The target is an HPt domain-containing protein from Peribacillus.

Target sequence: MNLVNMEKYKNSLFGNIKNKLSNWLELDGGQTIPAKEIFRFLHSVKGTAGTLQLCGLTAITEQLLDGIDEDSERVWNRTELRNFLFELIEHTSKVIMHTLLSNDKQGHILAPQAFHEENEG

Starting minibinder sequence: SPARRAIELLIAFFAKYPDLRDRAREAARRGDEEAFRRVVREMAAEDPRYDVPPLEEIARRLFRAD

Structure prediction before any mutation:
């Protein structure tokens, strides 16, 4: 896998995480998030992160999955969602920053204005 | 979407400003919406490219008890 393909797949994963986080944020207060949906998403992130050798993201998804029963009818309240979202945001930020630093020897660091360009949406 | 923009801003800001990140995480852990909104305003003061309204709308949604 060459560097360009690796970056494409990493950016796709980061985009998927951002989309899912934003979808969960847009649920109104009367809607709930089934634990099964969170489990399936984390399981998908773990597999993709492992293939891309994003060890930090793999580790955090494993920790989060340990707290979730796939067969549970449990739903998360706003406090649980809030804590989960910030945990995932922090670790995604660390992984993105680590990726940018690895690319530093080949060019410029991706600037915050990338979010002004409405990336993969 | 304002939520997607808010997520993008938080990810970028958490990577760049660890002290403000830690304060935002602590506010979230305690359910302290006012503390989180204060961090958002400090983020905007540090970097004018940060839009405050999407982050303030997210604060309202996240810190509201169910």
């Amino acid at each position: 896998m060459n560097l360009v393909n690796m970056e494409k797949y990493k950016n796709s994963l980061f985009g998927n995480i951002k989309n899912k986080l934003s979808n969960w944020l847009e649920l109104d207060g009367g809607q709930t998030i089934p634990a099964k949906e969170i489990f399936r998403f984390l399981h998908s992130v773990k597999g993709t992160a492992g293939t891309l050798q994003l060890c930090g993201l793999t580790a955090i998804t494993e920790q989060l999955l340990d707290g979730i029963d796939e067969d549970s009818e449990r739903v998360w309240n706003r406090t649980e969602l809030r804590n989960f979202l910030f945990e995932l945001i922090e670790h995604t930020s660390k992984v993105i920053m680590h990726t940018l630093l690895s690319n530093d020897k080949q060019g410029h660091i991706l600037a915050p204005q990338a979010f002004h360009e409405e990336n993969e949406g | 979407s304002p939520a997607r923009r808010a997520i993008e801003l938080l990810i970028a800001f958490f990577a760049k400003y660890p002290d403000l990140r830690d304060r935002a995480r602590e506010a979230a852990r305690r359910g302290d919406e006012e503390a989180f909104r204060r961090v958002v305003r400090e983020m905007a003061a540090e970097d004018p490219r940060y839009d405050v309204p999407p982050l303030e709308e997210i604060a309202r949604r996240l810190f509201r008890a169910d």

Every structure and binding outcome here comes from computation, and none from experiment.

Step 1 makes F14W/R21K on the binder, and predicted binding goes down relative to the starting design. Binder Trp14 lies against target Phe86, Ile89 and Glu90, just as Phe14 does, and binder Lys21 adds a salt bridge to Glu90. Nearby, binder Arg25 loses contact with target Phe86. These contacts do not clearly explain the decline, and neither substitution can be blamed alone. The starting sequence remains the working design.

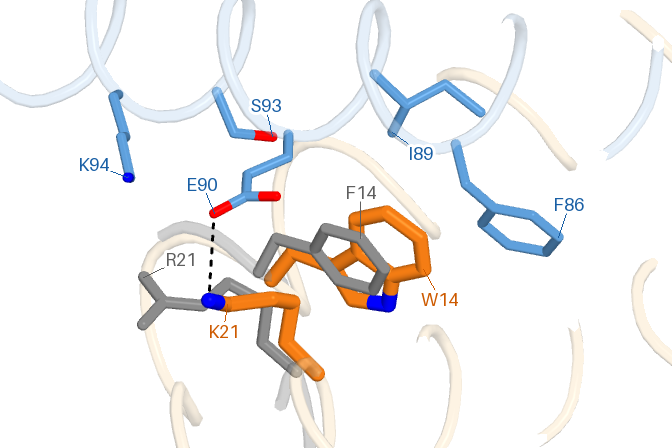
F14W/R21K near target Phe86, Ile89 and Glu90, with old side chains in gray, new ones in orange and target residues in blue. Throughout, dashed lines are the polar contacts of just the one model drawn; some don't hold up in repeat predictions, and the text doesn't count them.

For I11N, in step 2, predicted binding to the target is much lower. Ile11, on the binder's first helix, rests against target Lys18 and Ser93 and makes a backbone hydrogen bond to Ser93. Asn11 still touches Ser93 but loses both that bond and the Lys18 contact. A short polar amide is costly to strip of water, so it is probably a poor replacement for a hydrocarbon side chain here. Ile11 stays.

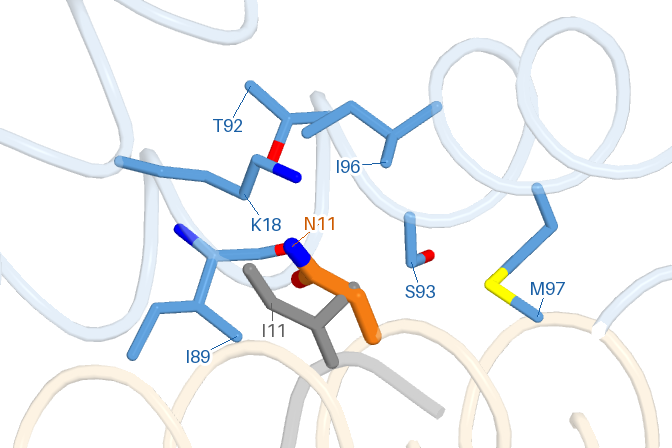
I11N among target Lys18, Ile89, Ser93 and Ile96.

With I11F/A15M installed in step 3, the design is expected to prove a superior binder. Binder Phe11 keeps the contacts with target Lys18 and Ser93 and, although the backbone hydrogen bond goes, also reaches Leu21, Ile89, Thr92 and Ile96. One turn along, binder Ala15 meets only target Met97, whereas Met15 covers Ser93 and Ile96 as well. The larger side chains seem to fill a mostly nonpolar surface spanning two target helices, though their shares of the gain cannot be separated. Both enter the working design.

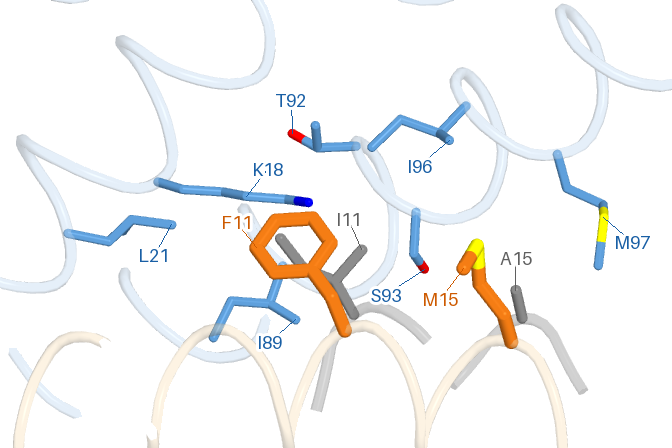
I11F/A15M with target Lys18, Leu21, Ile89, Ser93, Ile96 and Met97.

In step 4, A28I is predicted to reduce binding. Ala28, on the binder's second helix, sits against target Phe86 and forms a backbone hydrogen bond with Arg82. Ile28 touches target Arg82, Asn83 and Phe86, but the hydrogen bond is gone. The branched side chain may hold the backbone too far away, a reminder that touching more of the target need not mean fitting it better. Ala28 is retained.

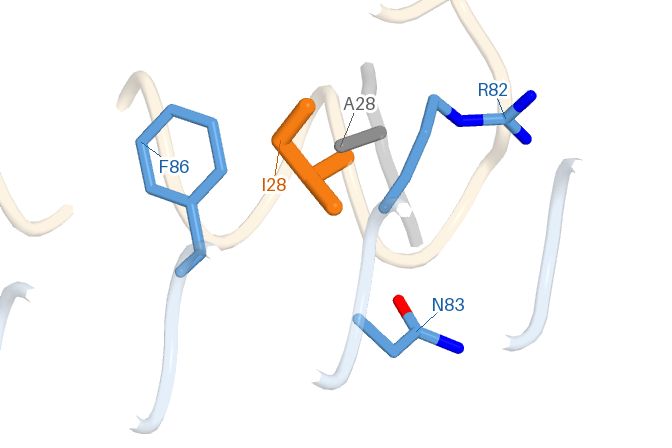
A28I beside target Arg82, Asn83 and Phe86.

Step 5 puts A3W/L10Y on the binder, and predicted binding falls far below that of the working design. Beforehand, binder Ala3 nestles against target Ser22, Leu25 and Glu26, and binder Leu10 against target Ile89. The variant cannot be placed reliably on the target, so its contacts are unknown. Crowding along the first helix is plausible, but either ring could be responsible. The pair is dropped.

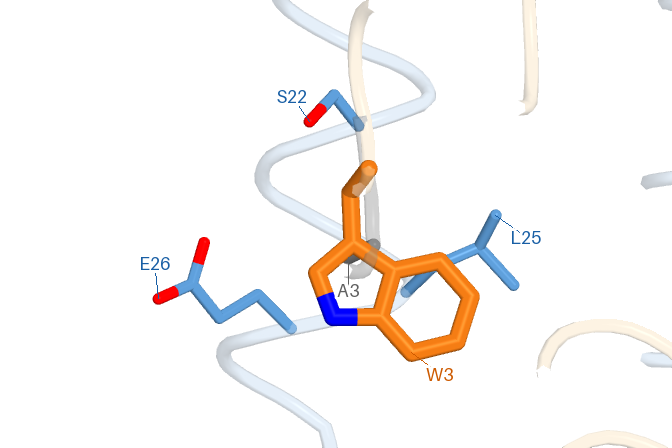
A3W with target Ser22, Leu25 and Glu26.

For R4K/F36L, in step 6, computed binding is lower. Binder Arg4 runs along target Lys18 and Ser22 and hydrogen bonds to Asn19, while Lys4 only grazes Asn19 and Ser22. On the binder's third helix, Leu36 keeps the contact that Phe36 makes with target Phe86. Losing arginine's broad, hydrogen-bonding tip is the more visible change, but the smaller residue at position 36 may also contribute. Neither is kept.

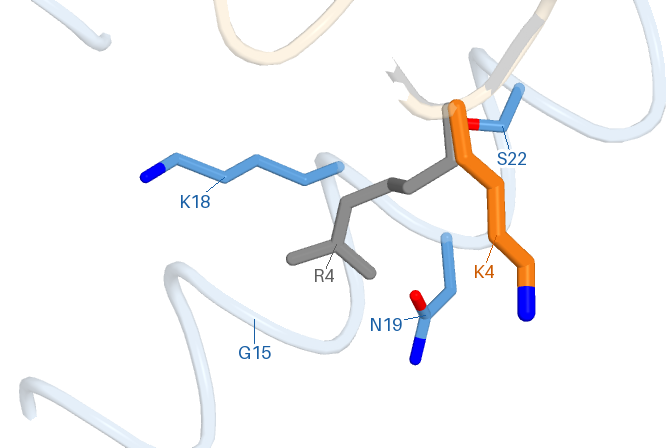
R4K near target Lys18, Asn19 and Ser22.

With I7W installed in step 7, the design is expected to be a far inferior binder. Ile7, on the binder's first helix, fits among target Lys18, Leu21, Ser22 and Leu25. With Trp7, no trustworthy arrangement of the complex emerges. The likely reading is that a space suited to isoleucine cannot accept a large, rigid indole. Ile7 stays.

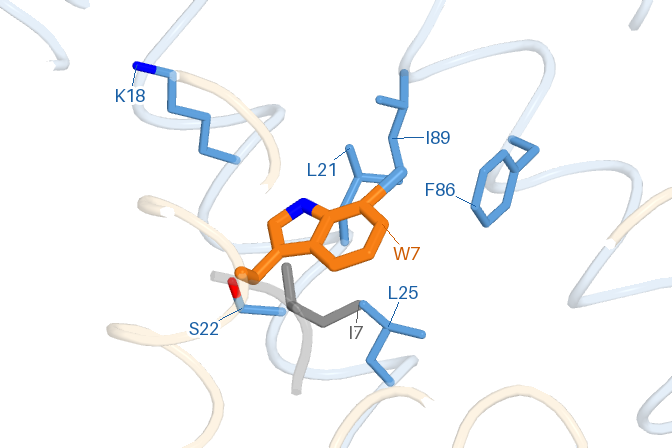
I7W among target Lys18, Leu21, Ser22 and Leu25.

In step 8, F14W/R25T sharply reduces modelled binding. Binder Trp14 again meets target Phe86, Ile89 and Glu90, like the phenylalanine it replaces. Arg25, on the binder's second helix, leans on target Glu90 and forms a salt bridge with it, whereas Thr25 scarcely reaches it. Threonine may be too short, and it also suits helices poorly. Trp14 has now appeared in two unfavorable pairs, however, so it may share the blame. Both are discarded.

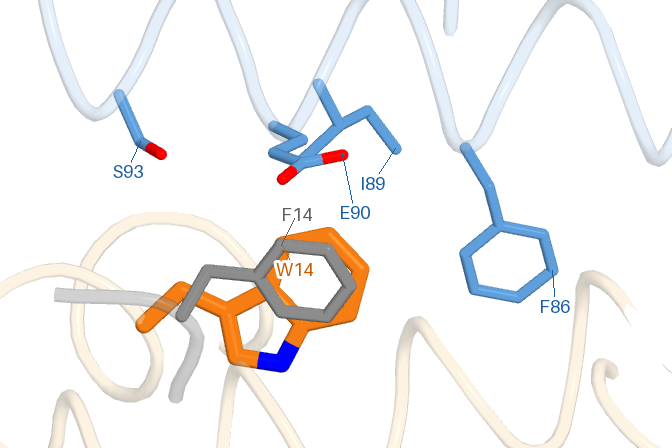
F14W beside target Phe86, Ile89, Glu90 and Ser93.

Step 9 makes R25M on the binder, and predicted binding goes up against the working design. Met25 gives up the salt bridge to target Glu90 but lies across Phe86, Glu87 and Glu90. Meanwhile, binder Arg29 forms salt bridges with both of those glutamates. Methionine appears to provide the reach that threonine lacks, covering the target's aromatic ring while a neighbor takes over the charge pairing. The gain comes despite binder Asp22 approaching the like-charged Glu90 and binder Ser1 losing its hydrogen bond to target Glu26. R25M joins the working design.

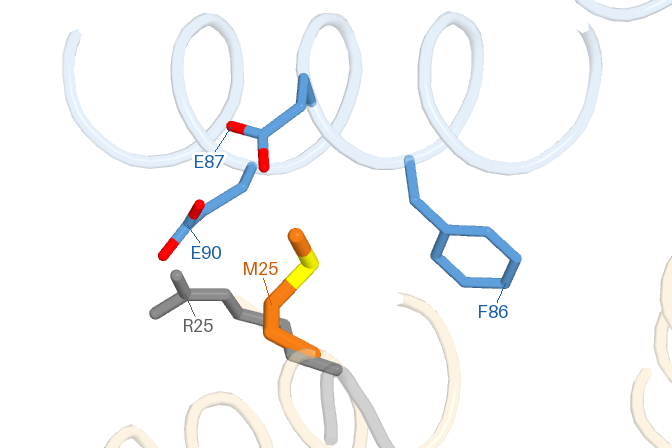
R25M with target Phe86, Glu87 and Glu90.

For R60N, in step 10, predicted binding is lower. Position 60, on the binder's fourth helix, makes no lasting contact with the target as either residue. Elsewhere, binder Leu10 and Phe14 come away from target Phe86, and binder Ala28 loses its backbone hydrogen bond to target Arg82. The effect looks indirect, perhaps arising from the lost charge or from asparagine's weak tendency to form helices. Arg60 is retained.

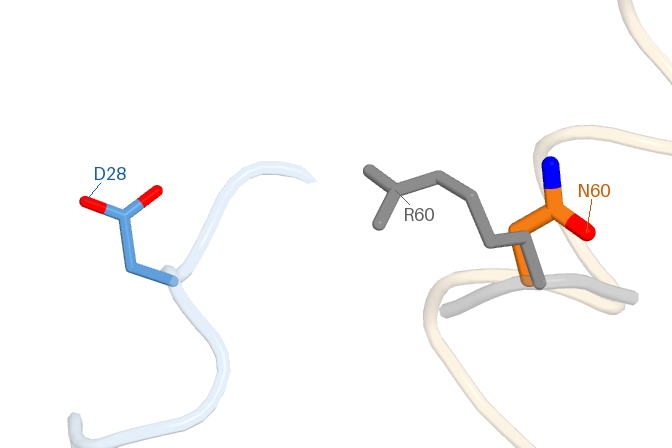
R60N shown with target Asp28.

With A65P installed in step 11, the design is expected to be a roughly equivalent binder. Ala65, in the binder's C-terminal loop, only brushes target Arg78, and Pro65 has no persistent contact. Binder Arg4 also loses its contact with target Lys18. A peripheral loop can probably absorb proline's backbone restriction, but with no clear gain the substitution is not carried forward.

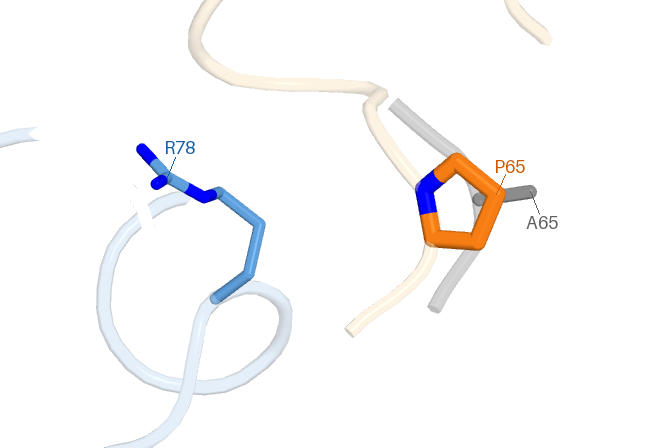
A65P near target Arg78.

In step 12, F36V reduces predicted binding. Binder Phe36 reaches target Phe86 from the third helix, and Val36 falls short. Also lost are binder Leu10's contact with that ring, binder Ala28's hydrogen bond to target Arg82, and binder Arg61's salt bridge to target Asp28. This single substitution suggests that a large side chain at position 36 supports the cluster around Phe86, which is consistent with the decline for the pair containing F36L. Phe36 stays.

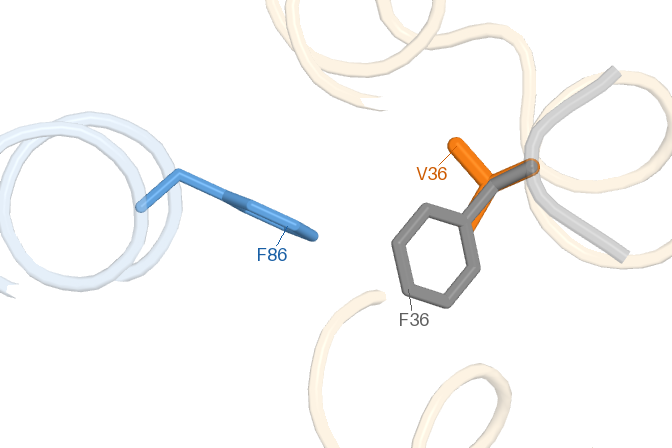
F36V shown with target Phe86.

Step 13 puts R60M/F63Y on the binder, and predicted binding is down steeply from the working design. Binder Met60, like Arg60, has no stable target contact, and Tyr63 touches target Arg82 and Phe86 as Phe63 does. The losses lie on the binder's first helix, where Arg4 leaves target Ser22 and Leu10 leaves target Phe86 and Ile89. The added hydroxyl or the missing charge could shift how the binder sits, but the local contacts do not settle the cause. Neither substitution is kept.

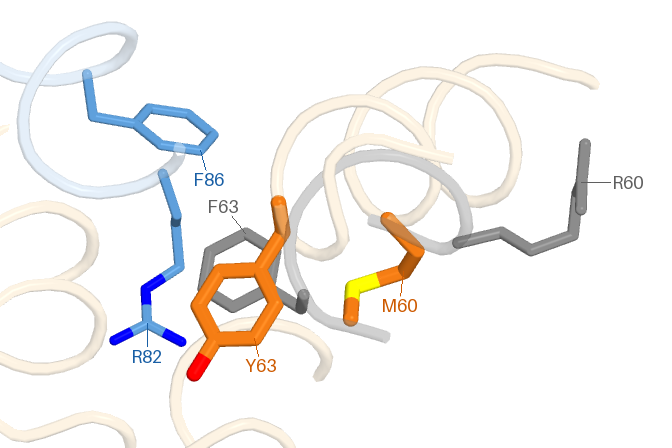
R60M/F63Y with target Arg82 and Phe86, the old binder laid onto the new pose.

For R60K, in step 14, computed binding is about steady. Lys60 makes no sustained target contact either, and binder Arg61 loses its salt bridge to target Asp28 at no evident cost. Lysine is tolerated while both variants with a neutral residue here fare worse, so a positive charge at position 60 may help indirectly, although R60M is not tested alone. The working design keeps Arg60.

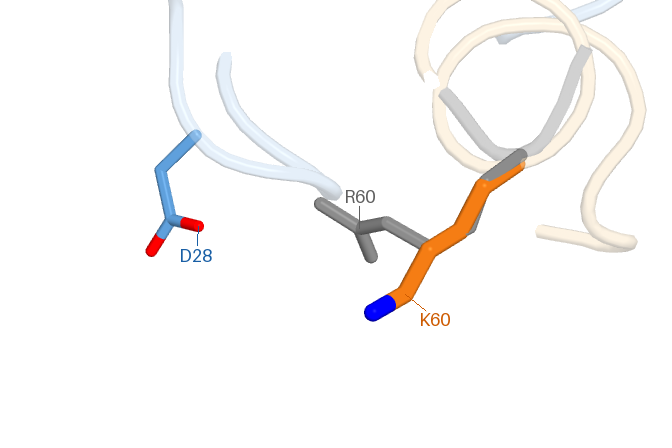
R60K shown with target Asp28.

With A28G/R64A installed in step 15, the design is predicted to be a much poorer binder. Binder Gly28 only skims target Arg82, Asn83 and Phe86, without alanine's backbone hydrogen bond. Binder Leu10 and Phe14 also lose hold of Phe86, and binder Arg4 of target Ser22. In the binder's terminal loop, Arg64 lightly touches target Gly29 and Arg78, and Ala64 just Arg78. Glycine is the likelier cause, since it removes a packing methyl group and tends to loosen helices, but this pair does not isolate it. Both are dropped.

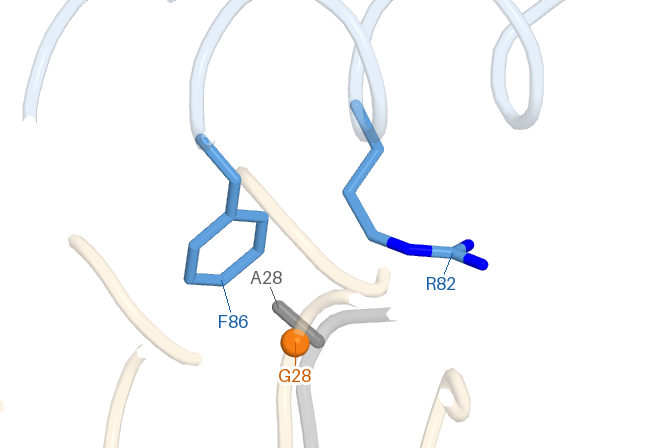
A28G beside target Arg82 and Phe86.

In step 16, R64K does not appreciably alter predicted binding. Binder Lys64 keeps the faint contact with target Arg78 and loses the one with Gly29. A swap that preserves charge at the edge of the interface probably has little to disturb. It is not carried forward.

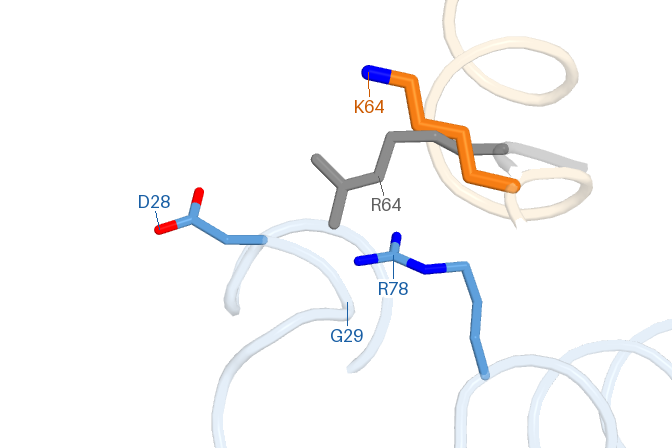
R64K near target Asp28, Gly29 and Arg78.

The best design overall is the one from step 9, carrying I11F/A15M/R25M. Its predicted binding is far better than that of the start, and its interface is modelled with confidence.

Final sequence: SPARRAIELLFAFFMKYPDLRDRAMEAARRGDEEAFRRVVREMAAEDPRYDVPPLEEIARRLFRAD

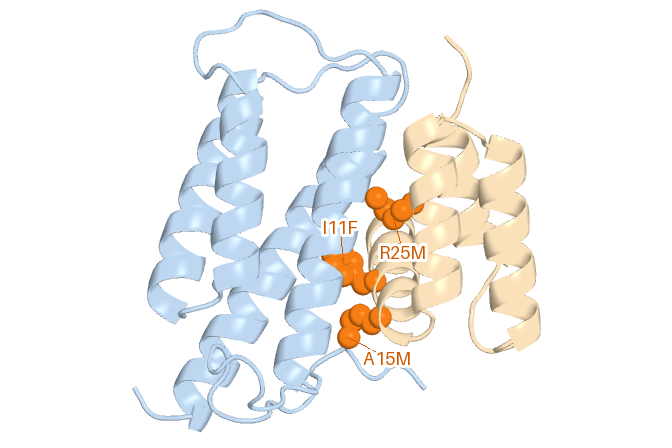
The whole final complex, with the target in pale blue, the binder in pale orange and the I11F/A15M/R25M side chains as orange spheres.

For this target, the predictions favor a binder whose first helix presents a hydrophobic face of well-matched sizes. Small Ala3 and aliphatic Ile7 lie on the target helix running through Ser22, while Leu10 and Phe14 meet target Phe86 and Ile89. Phe11 and Met15, favored as a pair, extend the coverage toward target Ile96 and Met97. Target Phe86 is a hub for the binder's other helices too, and appears best served by a long, nonpolar Met25, a compact Ala28 and the rings of Phe36 and Phe63.

Around this core, the favored model pairs binder Arg4 with target Asn19, binder Glu8 with target Lys18, binder Arg29 with target Glu87 and Glu90, and binder Asp66 with target Arg78, though none of these pairings is tested on its own. Binder positions 64 and 65 tolerate lysine and proline respectively, and position 60 seems to prefer a positive charge. The predictions argue against tryptophan at 7, a small polar residue at 11, branched bulk at 28 and a short side chain at 36. Less certainly, because the evidence comes from pairs, they also disfavor large rings at 3 and 10, lysine at 4, tryptophan at 14, threonine at 25, glycine at 28 and tyrosine at 63.